A tryptophan on one helix of the target, a DUF4274 domain-containing protein from Mesorhizobium, offers a broad aromatic face to the starting design, a 64-residue minibinder with four helices. All structures and binding effects described here come from prediction, and none has been measured.

Target sequence: MDENELGIRRQIAWLETASPDDWHRAVLDFNWDWDIDPLFWIARQPQCDKAMALTMFWKGQPVWYLLMALENGGSDTNREPLWDMLKFTAQRINAKGYVRSKIAYDVDEYTRDDFEELVEKAKQLTHPPIKPHPDMKRALRGRRIVNDIDFYRRYPKDFHGTVLIELPDHGDPENVGPLGKVWSALESLWRH

Starting binder sequence: MFRFYPEMLKRVKEAKTPEEKIKIVKRGMPIMGPEQQREIAIKLYEEGKMTAEELLILVEILSR

Predicted complex (target, then binder):
Amino acid sequence: MDENELGIRRQIAWLETASPDDWHRAVLDFNWDWDIDPLFWIARQPQCDKAMALTMFWKGQPVWYLLMALENGGSDTNREPLWDMLKFTAQRINAKGYVRSKIAYDVDEYTRDDFEELVEKAKQLTHPPIKPHPDMKRALRGRRIVNDIDFYRRYPKDFHGTVLIELPDHGDPENVGPLGKVWSALESLWRH
Amino acid sequence: MFRFYPEMLKRVKEAKTPEEKIKIVKRGMPIMGPEQQREIAIKLYEEGKMTAEELLILVEILSR
Repeated sequence: MDENELGIRRQIAWLETASPDDWHRAVLDFNWDWDIDPLFWIARQPQCDKAMALTMFWKGQPVWYLLMALENGGSDTNREPLWDMLKFTAQRINAKGYVRSKIAYDVDEYTRDDFEELVEKAKQLTHPPIKPHPDMKRALRGRRIVNDIDFYRRYPKDFHGTVLIELPDHGDPENVGPLGKVWSALESLWRH
Repeated sequence: MFRFYPEMLKRVKEAKTPEEKIKIVKRGMPIMGPEQQREIAIKLYEEGKMTAEELLILVEILSR
């Protein structure tokens, strides 16, 4: 068993003992280039909150997966585990299977635009792998999950061989020329 | 490497307006960490796919 598989097993083992609020923190903190298995484990839980499901669904880029299917002659041949998770999540949303709703979820104009595009692209497929549902764009009332510095002490540090995603702490080498203003704006964004 | 960069780049090449390019890149930015966001911004600028002005608009949208 390689170190990546060990990291995935440690992450899931921890999630099995964590609260739903800490599941949500894990979803928010997740690096989406990692193996998706820990997120998919959350998506399958009876106690997976609607807000967690919607967060994972939209971050997983379902519109781009539909576009890939359209470009492949209308055939959904993608077998990525992330795509499997999105299809599972969408099916469970359509079945009203996410019953826990304790966490707030905001829907902005970009999410509504993505939902309209999801609907439009699904209509272009003879057998749409995702059925859009109005709940995918429904704002939810609930608690806001606050940052918890102790979360990183509870959560295994060496997921996939990495400790934590760290914000850039560079001086000014990228502040030269036209990108200087872009760097300043990005640094301001990241410091929030 | 950002998982969706090949798809993003393909869509950016197909975009006909700055607004379409910004929307495409904005869709991917929230799932990237800061280092990936920096790397992608540099790459798009150096390859002539986005201008510095378009990137500034994108960052403004992300800061809302």

That tryptophan is Trp64, and the binder's N-terminal loop and first two helices gather around it. The binder's third and fourth helices lie against a second target patch, around Trp183 and Trp190. Each step makes substitutions in the parent sequence, meaning the best binder up to that point, and is compared with it.

## Step 1: Positions 31 and 34

With I31F in helix 2 and P34S in helix 3, the design scores below the parent sequence. Binder Ile31 rests against target Trp32 and Lys59, and binder Pro34 against target Trp190. The variant has no reliably predicted binding mode, so its contacts are unknown. Phenylalanine may be too bulky, or serine too small and polar to cover a tryptophan ring.

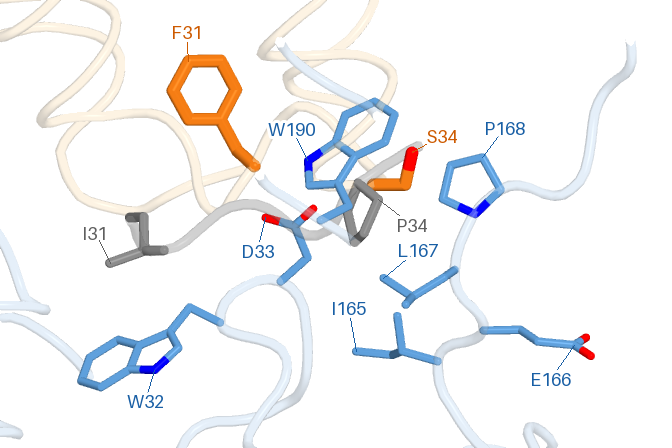
I31F and P34S overlaid on the parent pose near target Trp32 and Trp190, with old side chains in gray, new ones in orange and target residues in blue. Throughout, dashed lines are the polar contacts of just the one model drawn; the text goes by what most predictions agree on, which may be fewer bonds.

## Step 2: Positions 35 and 38

E35F and R38M, both in helix 3, make the modelled interface deteriorate. Binder Glu35 only grazes target Pro168, whereas Arg38 lies against target Pro168, His170, Trp183 and Trp190 and hydrogen-bonds to His170. Methionine keeps a long side chain but lacks the guanidinium group, which can donate hydrogen bonds and stack on aromatic rings. No dependable pose emerges to test this explanation.

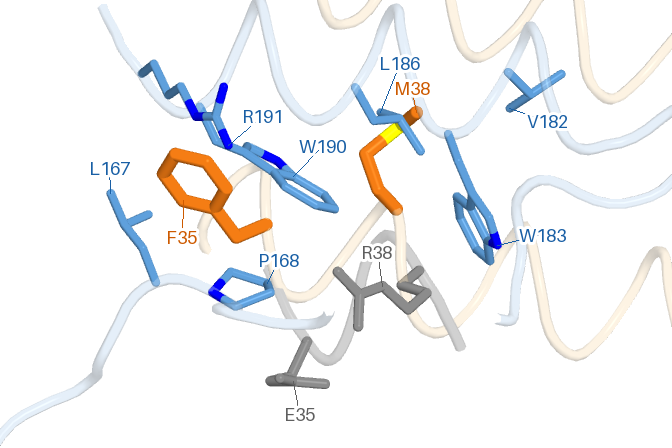
E35F and R38M superimposed on the parent pose, with target Pro168, Trp183 and Trp190.

## Step 3: The N-terminus and helix 3

The combination M1N, F2R, Q36Y and R38S scores below the parent sequence. The binder's first two residues hardly reach target Asp33, but its Gln36 forms a hydrogen bond there. Tyrosine changes the geometry of that donor, and serine is far too short to span the surface Arg38 covers. Either could matter, although the variant's placement is too uncertain to tell.

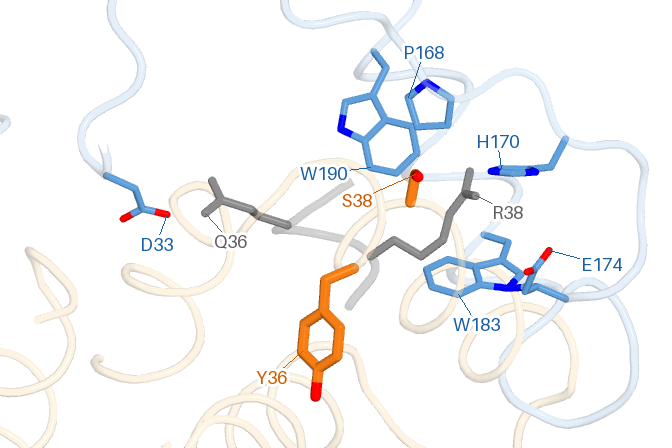
R38S and Q36Y laid onto the parent pose, beside target Asp33, His170, Trp183 and Trp190.

## Step 4: Position 4 and helix 3

When F4H, E35P, Q36E and R38E are combined, the modelled interface deteriorates. Binder Phe4 normally nestles among target Gly60, Gln61, Trp64, Tyr65 and Leu82, a largely nonpolar setting that may suit histidine less. Glu36 would put a negative charge by target Asp33, Glu38 reverses the arginine's charge, and proline may disturb helix 3. Without a trustworthy pose, these remain possibilities.

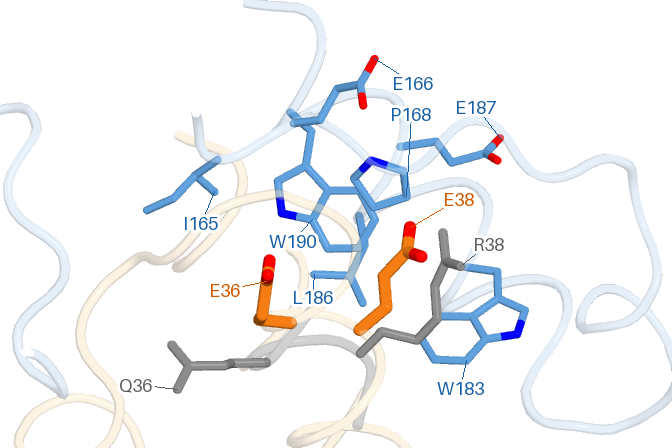
R38E and Q36E overlaid on the parent pose, with target Pro168, Trp183, Glu187 and Trp190.

## Step 5: Positions 13 and 28

K13D in helix 1 and G28A in helix 2 together score above the parent sequence. Position 13 has no lasting contact with the target in either form. Binder Gly28 only brushes target Trp64, while the methyl group of alanine settles against it; alanine also favors a helix more than glycine does. Elsewhere, binder Arg3 gains a hydrogen bond to the backbone of target Trp34, and Ile31 loses its packing against target Trp32. G28A offers the readier explanation, though it is not tested alone. Both substitutions are carried forward.

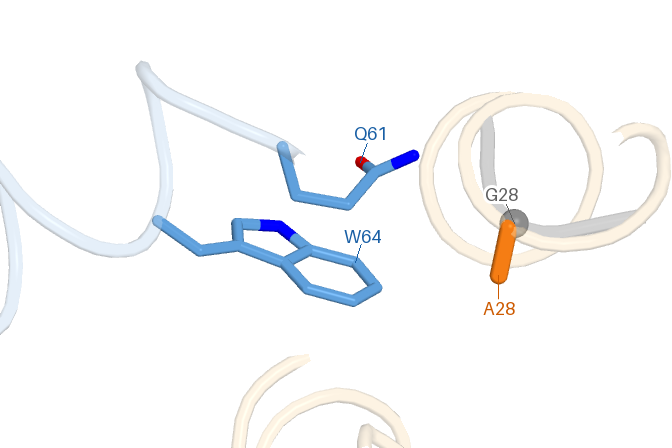
G28A beside target Gln61 and Trp64.

## Step 6: Positions 11, 38 and 63

R11T, R38A and S63F leave the design far below the parent sequence. Binder Arg11, in helix 1, lies along target Leu67 and forms a salt bridge with Glu71, while binder Arg38 covers target Trp183 and Trp190. The short replacements could hardly reproduce these interactions. Phenylalanine adds bulk in helix 4, where serine just reaches target Leu189. The prediction yields no credible arrangement of the complex.

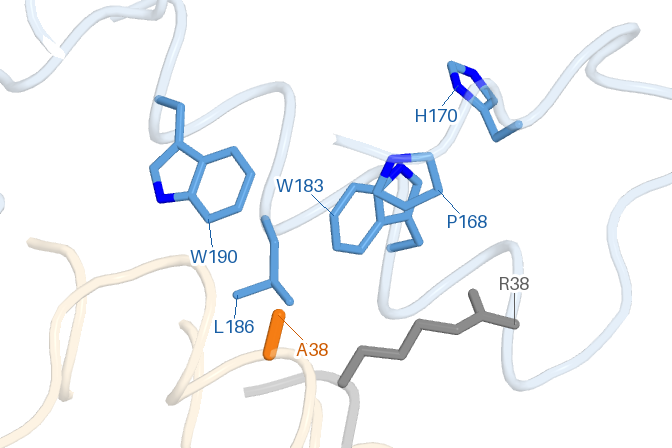
R38A with target Trp183, Leu186 and Trp190.

## Step 7: Positions 30, 57 and 58

The modelled interface improves with P30I in helix 2 and I57K and L58A in helix 4. Positions 57 and 58 make no persistent target contact before or after. Binder Pro30 skims target Lys59, and isoleucine only lightly touches Lys59 and Gln61.

The clearer changes occur elsewhere. Binder Lys23 gains a salt bridge with target Glu117, and binder Pro34 and Gln37 now meet target Pro168 and Leu186, respectively. Binder Arg38, Ala52 and Leu55 lose packing against target Trp190, Pro178 and Val182, in that order. Removing a helical proline may let the binder settle differently, but the local contacts do not explain the gain. All three substitutions join the parent sequence.

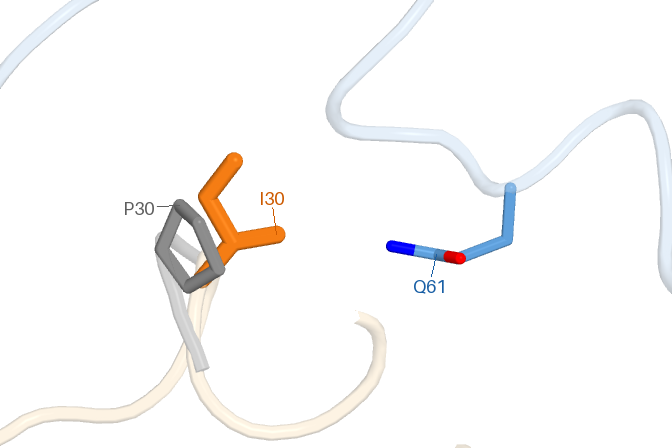
P30I next to target Gln61.

## Step 8: Positions 30 and 36

A variant carrying I30N and Q36N scores below the parent sequence. Binder Asn36 preserves the hydrogen bond to target Asp33, and Asn30 keeps only a glancing contact with target Lys59. Binder Ile31 gains a backbone hydrogen bond with target Trp32, but the salt bridge from binder Lys23 to target Glu117 disappears, as does the contact of binder Pro34 with target Pro168. Asparagine is a poor helix former, which might account for these indirect changes.

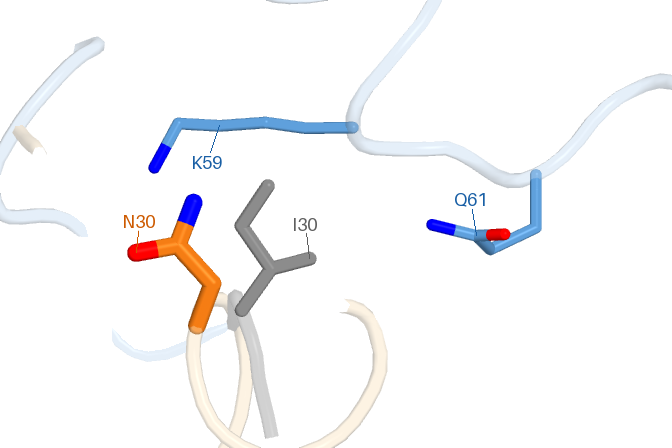
I30N near target Lys59 and Gln61.

## Step 9: Positions 34 and 38

Under P34L and R38E, the modelled interface deteriorates sharply. In the parent sequence, binder Pro34 sits against target Pro168 and Trp190, and binder Arg38 against target Trp183. Neither replacement keeps a stable contact, and the binder shifts. Its Lys23 trades target Glu117 for Asp113, and its Lys26 hydrogen-bonds to target Tyr110. These new interactions evidently fail to compensate, suggesting that this part of helix 3 helps fix the binder's orientation.

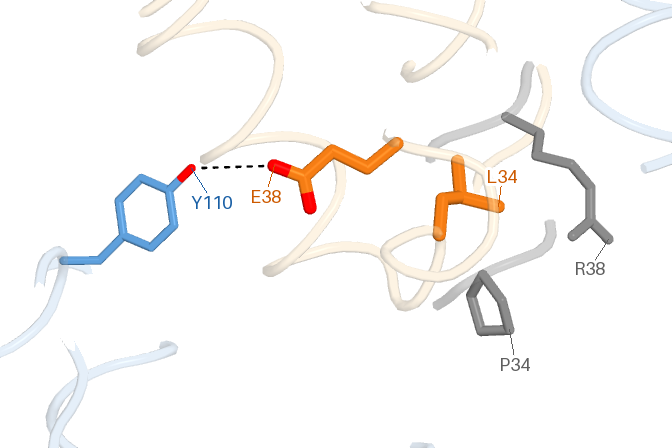
P34L and R38E, with the old binder laid onto the new pose and target Tyr110 drawn.

## Step 10: Positions 11 and 56

The pair R11M and L56E scores below the parent sequence. Binder Met11 retains the contact with target Leu67 and adds one with Trp64, but cannot form the salt bridge to Glu71. In helix 4, binder Leu56 covers target Lys181 and Val182, whereas glutamate keeps only Lys181. Binder Arg3 also loses its hydrogen bonds to the target loop from Trp32 to Trp34. The added nonpolar contact seems insufficient to offset these losses.

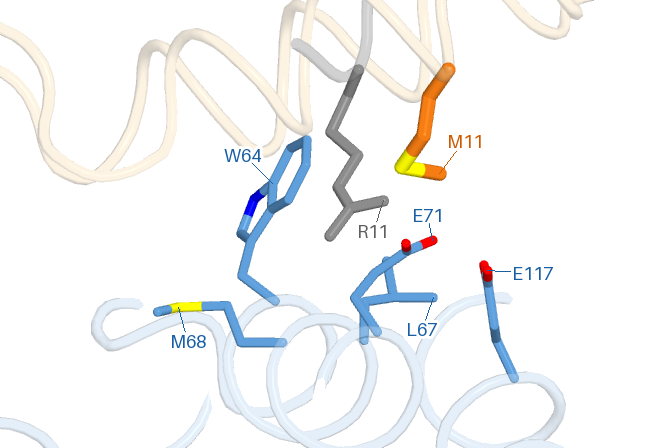
R11M among target Trp64, Leu67, Met68 and Glu71.

## Step 11: Positions 4 and 38

F4L with R38Q causes the modelled interface to deteriorate. Binder Leu4 still meets target Gln61 and Trp64 but loses Tyr65, which the larger aromatic ring reaches. Binder Gln38 keeps target Trp183 and adds Trp190, while its neighbor Gln37 loses packing against Trp190. Since position 38 retains its packing, the smaller side chain at position 4 is a plausible cause, though the loss of arginine's charge may also count.

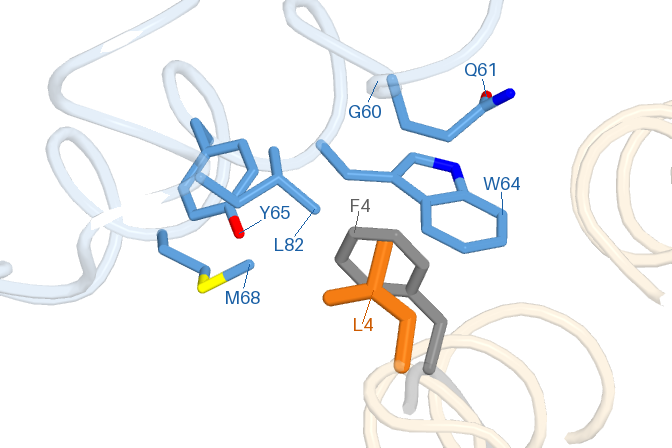
F4L with target Gln61, Trp64 and Tyr65.

## Step 12: Positions 12, 14, 40 and 63

With V12L, E14K, I40L and S63A, the design scores far above the parent sequence. In helix 1, binder Glu14 places a negative charge near target Glu71; lysine replaces that likely repulsion with a salt bridge. Binder Arg11 now also lies against target Trp64. Positions 12 and 40 have no regular contact with the target, and Ala63 touches target Leu189 less than serine did. The charge reversal is the most persuasive explanation, although the others may contribute through the binder's fold. All four substitutions are retained.

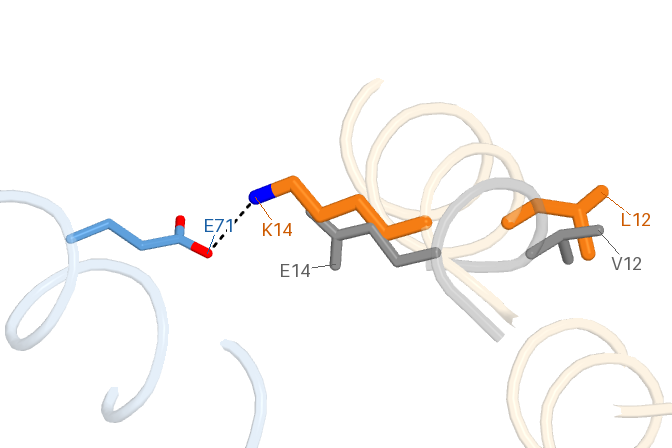
E14K and V12L, with target Glu71.

## Step 13: Positions 11, 24, 61 and 64

R11V, I24G, I61V and R64Q bring a large deterioration in the modelled interface. Binder Val11 loses target Leu67 and the salt bridge to Glu71, and both it and Gly24 scarcely reach target Trp64, against which their predecessors pack. Binder Val61 still contacts target Tyr110, but the terminal Gln64 gives up that ring and only grazes target Asp108. Uncovering Trp64 from two helices at once probably contributes, and glycine may also loosen helix 2.

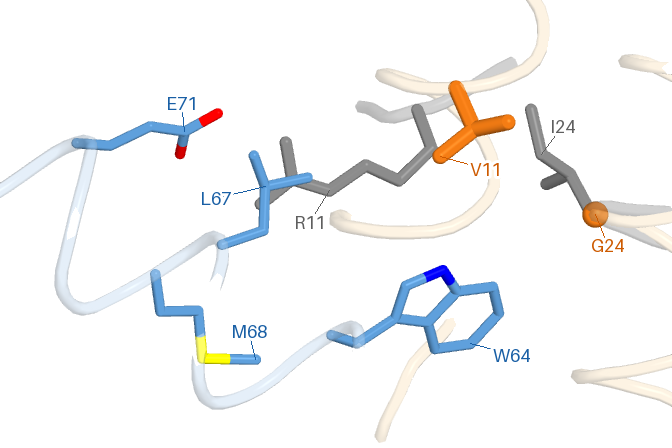
R11V and I24G around target Trp64, Leu67 and Glu71.

## Step 14: Positions 2, 10, 38 and 42

The set F2W, K10N, R38D and I42T scores far below the parent sequence. Binder position 2 remains at the fringe of target Asp33. Binder Asn10 reduces a salt bridge with target Glu71 to a hydrogen bond, and Thr42 barely reaches target Trp183, which isoleucine covers. Binder Asp38 keeps Trp183 and adds target Pro168 and a hydrogen bond to His170, yet it brings negative charge to an acidic target. Weaker charge pairing and thinner nonpolar packing may both be responsible.

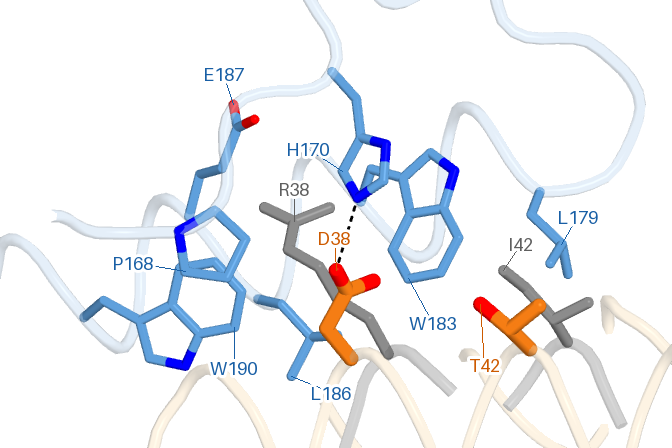
R38D and I42T with target Pro168, His170, Leu179 and Trp183.

## Step 15: Positions 4, 8, 34 and 45

After F4L, M8V, P34E and Y45I, the modelled interface deteriorates greatly. Binder Phe4 and Met8 both bear on target Trp64, binder Pro34 on target Trp190, and binder Tyr45 on target Pro178 and Leu179. The substitutions shrink three of these side chains and put a charge on the proline's position, plausibly undermining both patches. The variant cannot be placed with confidence.

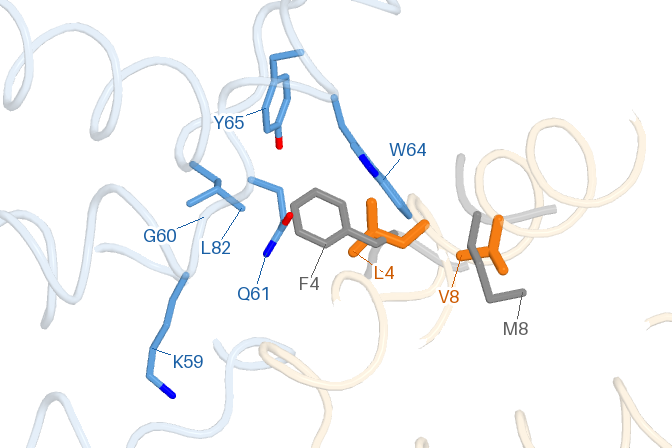
F4L and M8V with target Gln61, Trp64 and Tyr65.

## The resulting design

The best design is that of step 12, which carries V12L, K13D, E14K, G28A, P30I, I40L, I57K, L58A and S63A. It scores far above the starting design, and its interface is predicted with confidence.

Final binder sequence: MFRFYPEMLKRLDKAKTPEEKIKIVKRAMIIMGPEQQRELAIKLYEEGKMTAEELLKAVEILAR

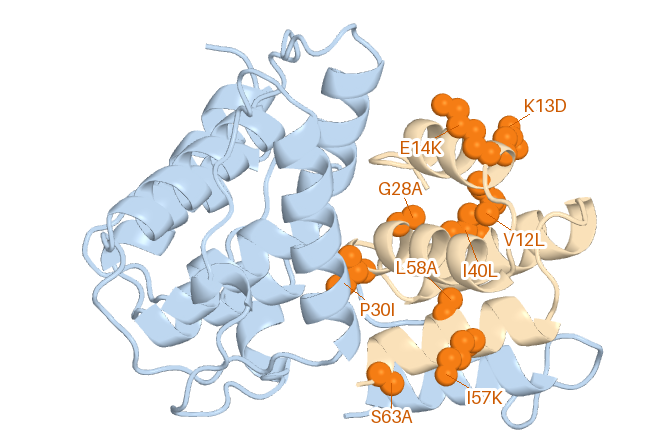
The final complex, with the target pale blue, the binder pale orange and side chains that differ from the start as orange spheres.

## What the target asks of a binder

Because substitutions always come in groups, the preferences of single positions are inferences. The predictions favor enclosing target Trp64 with an aromatic residue at binder position 4 and substantial nonpolar surface from Met8, Arg11, Ile24 and Arg27. They also favor positive charge: binder Lys10, Arg11 and Lys14 pair with target Glu71, and binder Lys23, Lys26 and Arg27 face target Asp114 and Glu117. Binder Arg3 and Gln36 supply hydrogen bonds to the target loop around Asp33.

At the second patch, the predictions favor keeping binder Pro34, Gln37, Arg38 and Ile42 against target Trp183 and Trp190, with Tyr45, Leu56, Val59 and Leu62 covering the neighboring nonpolar surface. Every variant replacing Phe4, Arg11, Pro34 or Arg38 scores below its parent sequence. The changes to avoid, on this computed evidence, are smaller side chains around the tryptophans, acidic residues at binder positions 14 and 38, and loss of the salt bridges to target Glu71.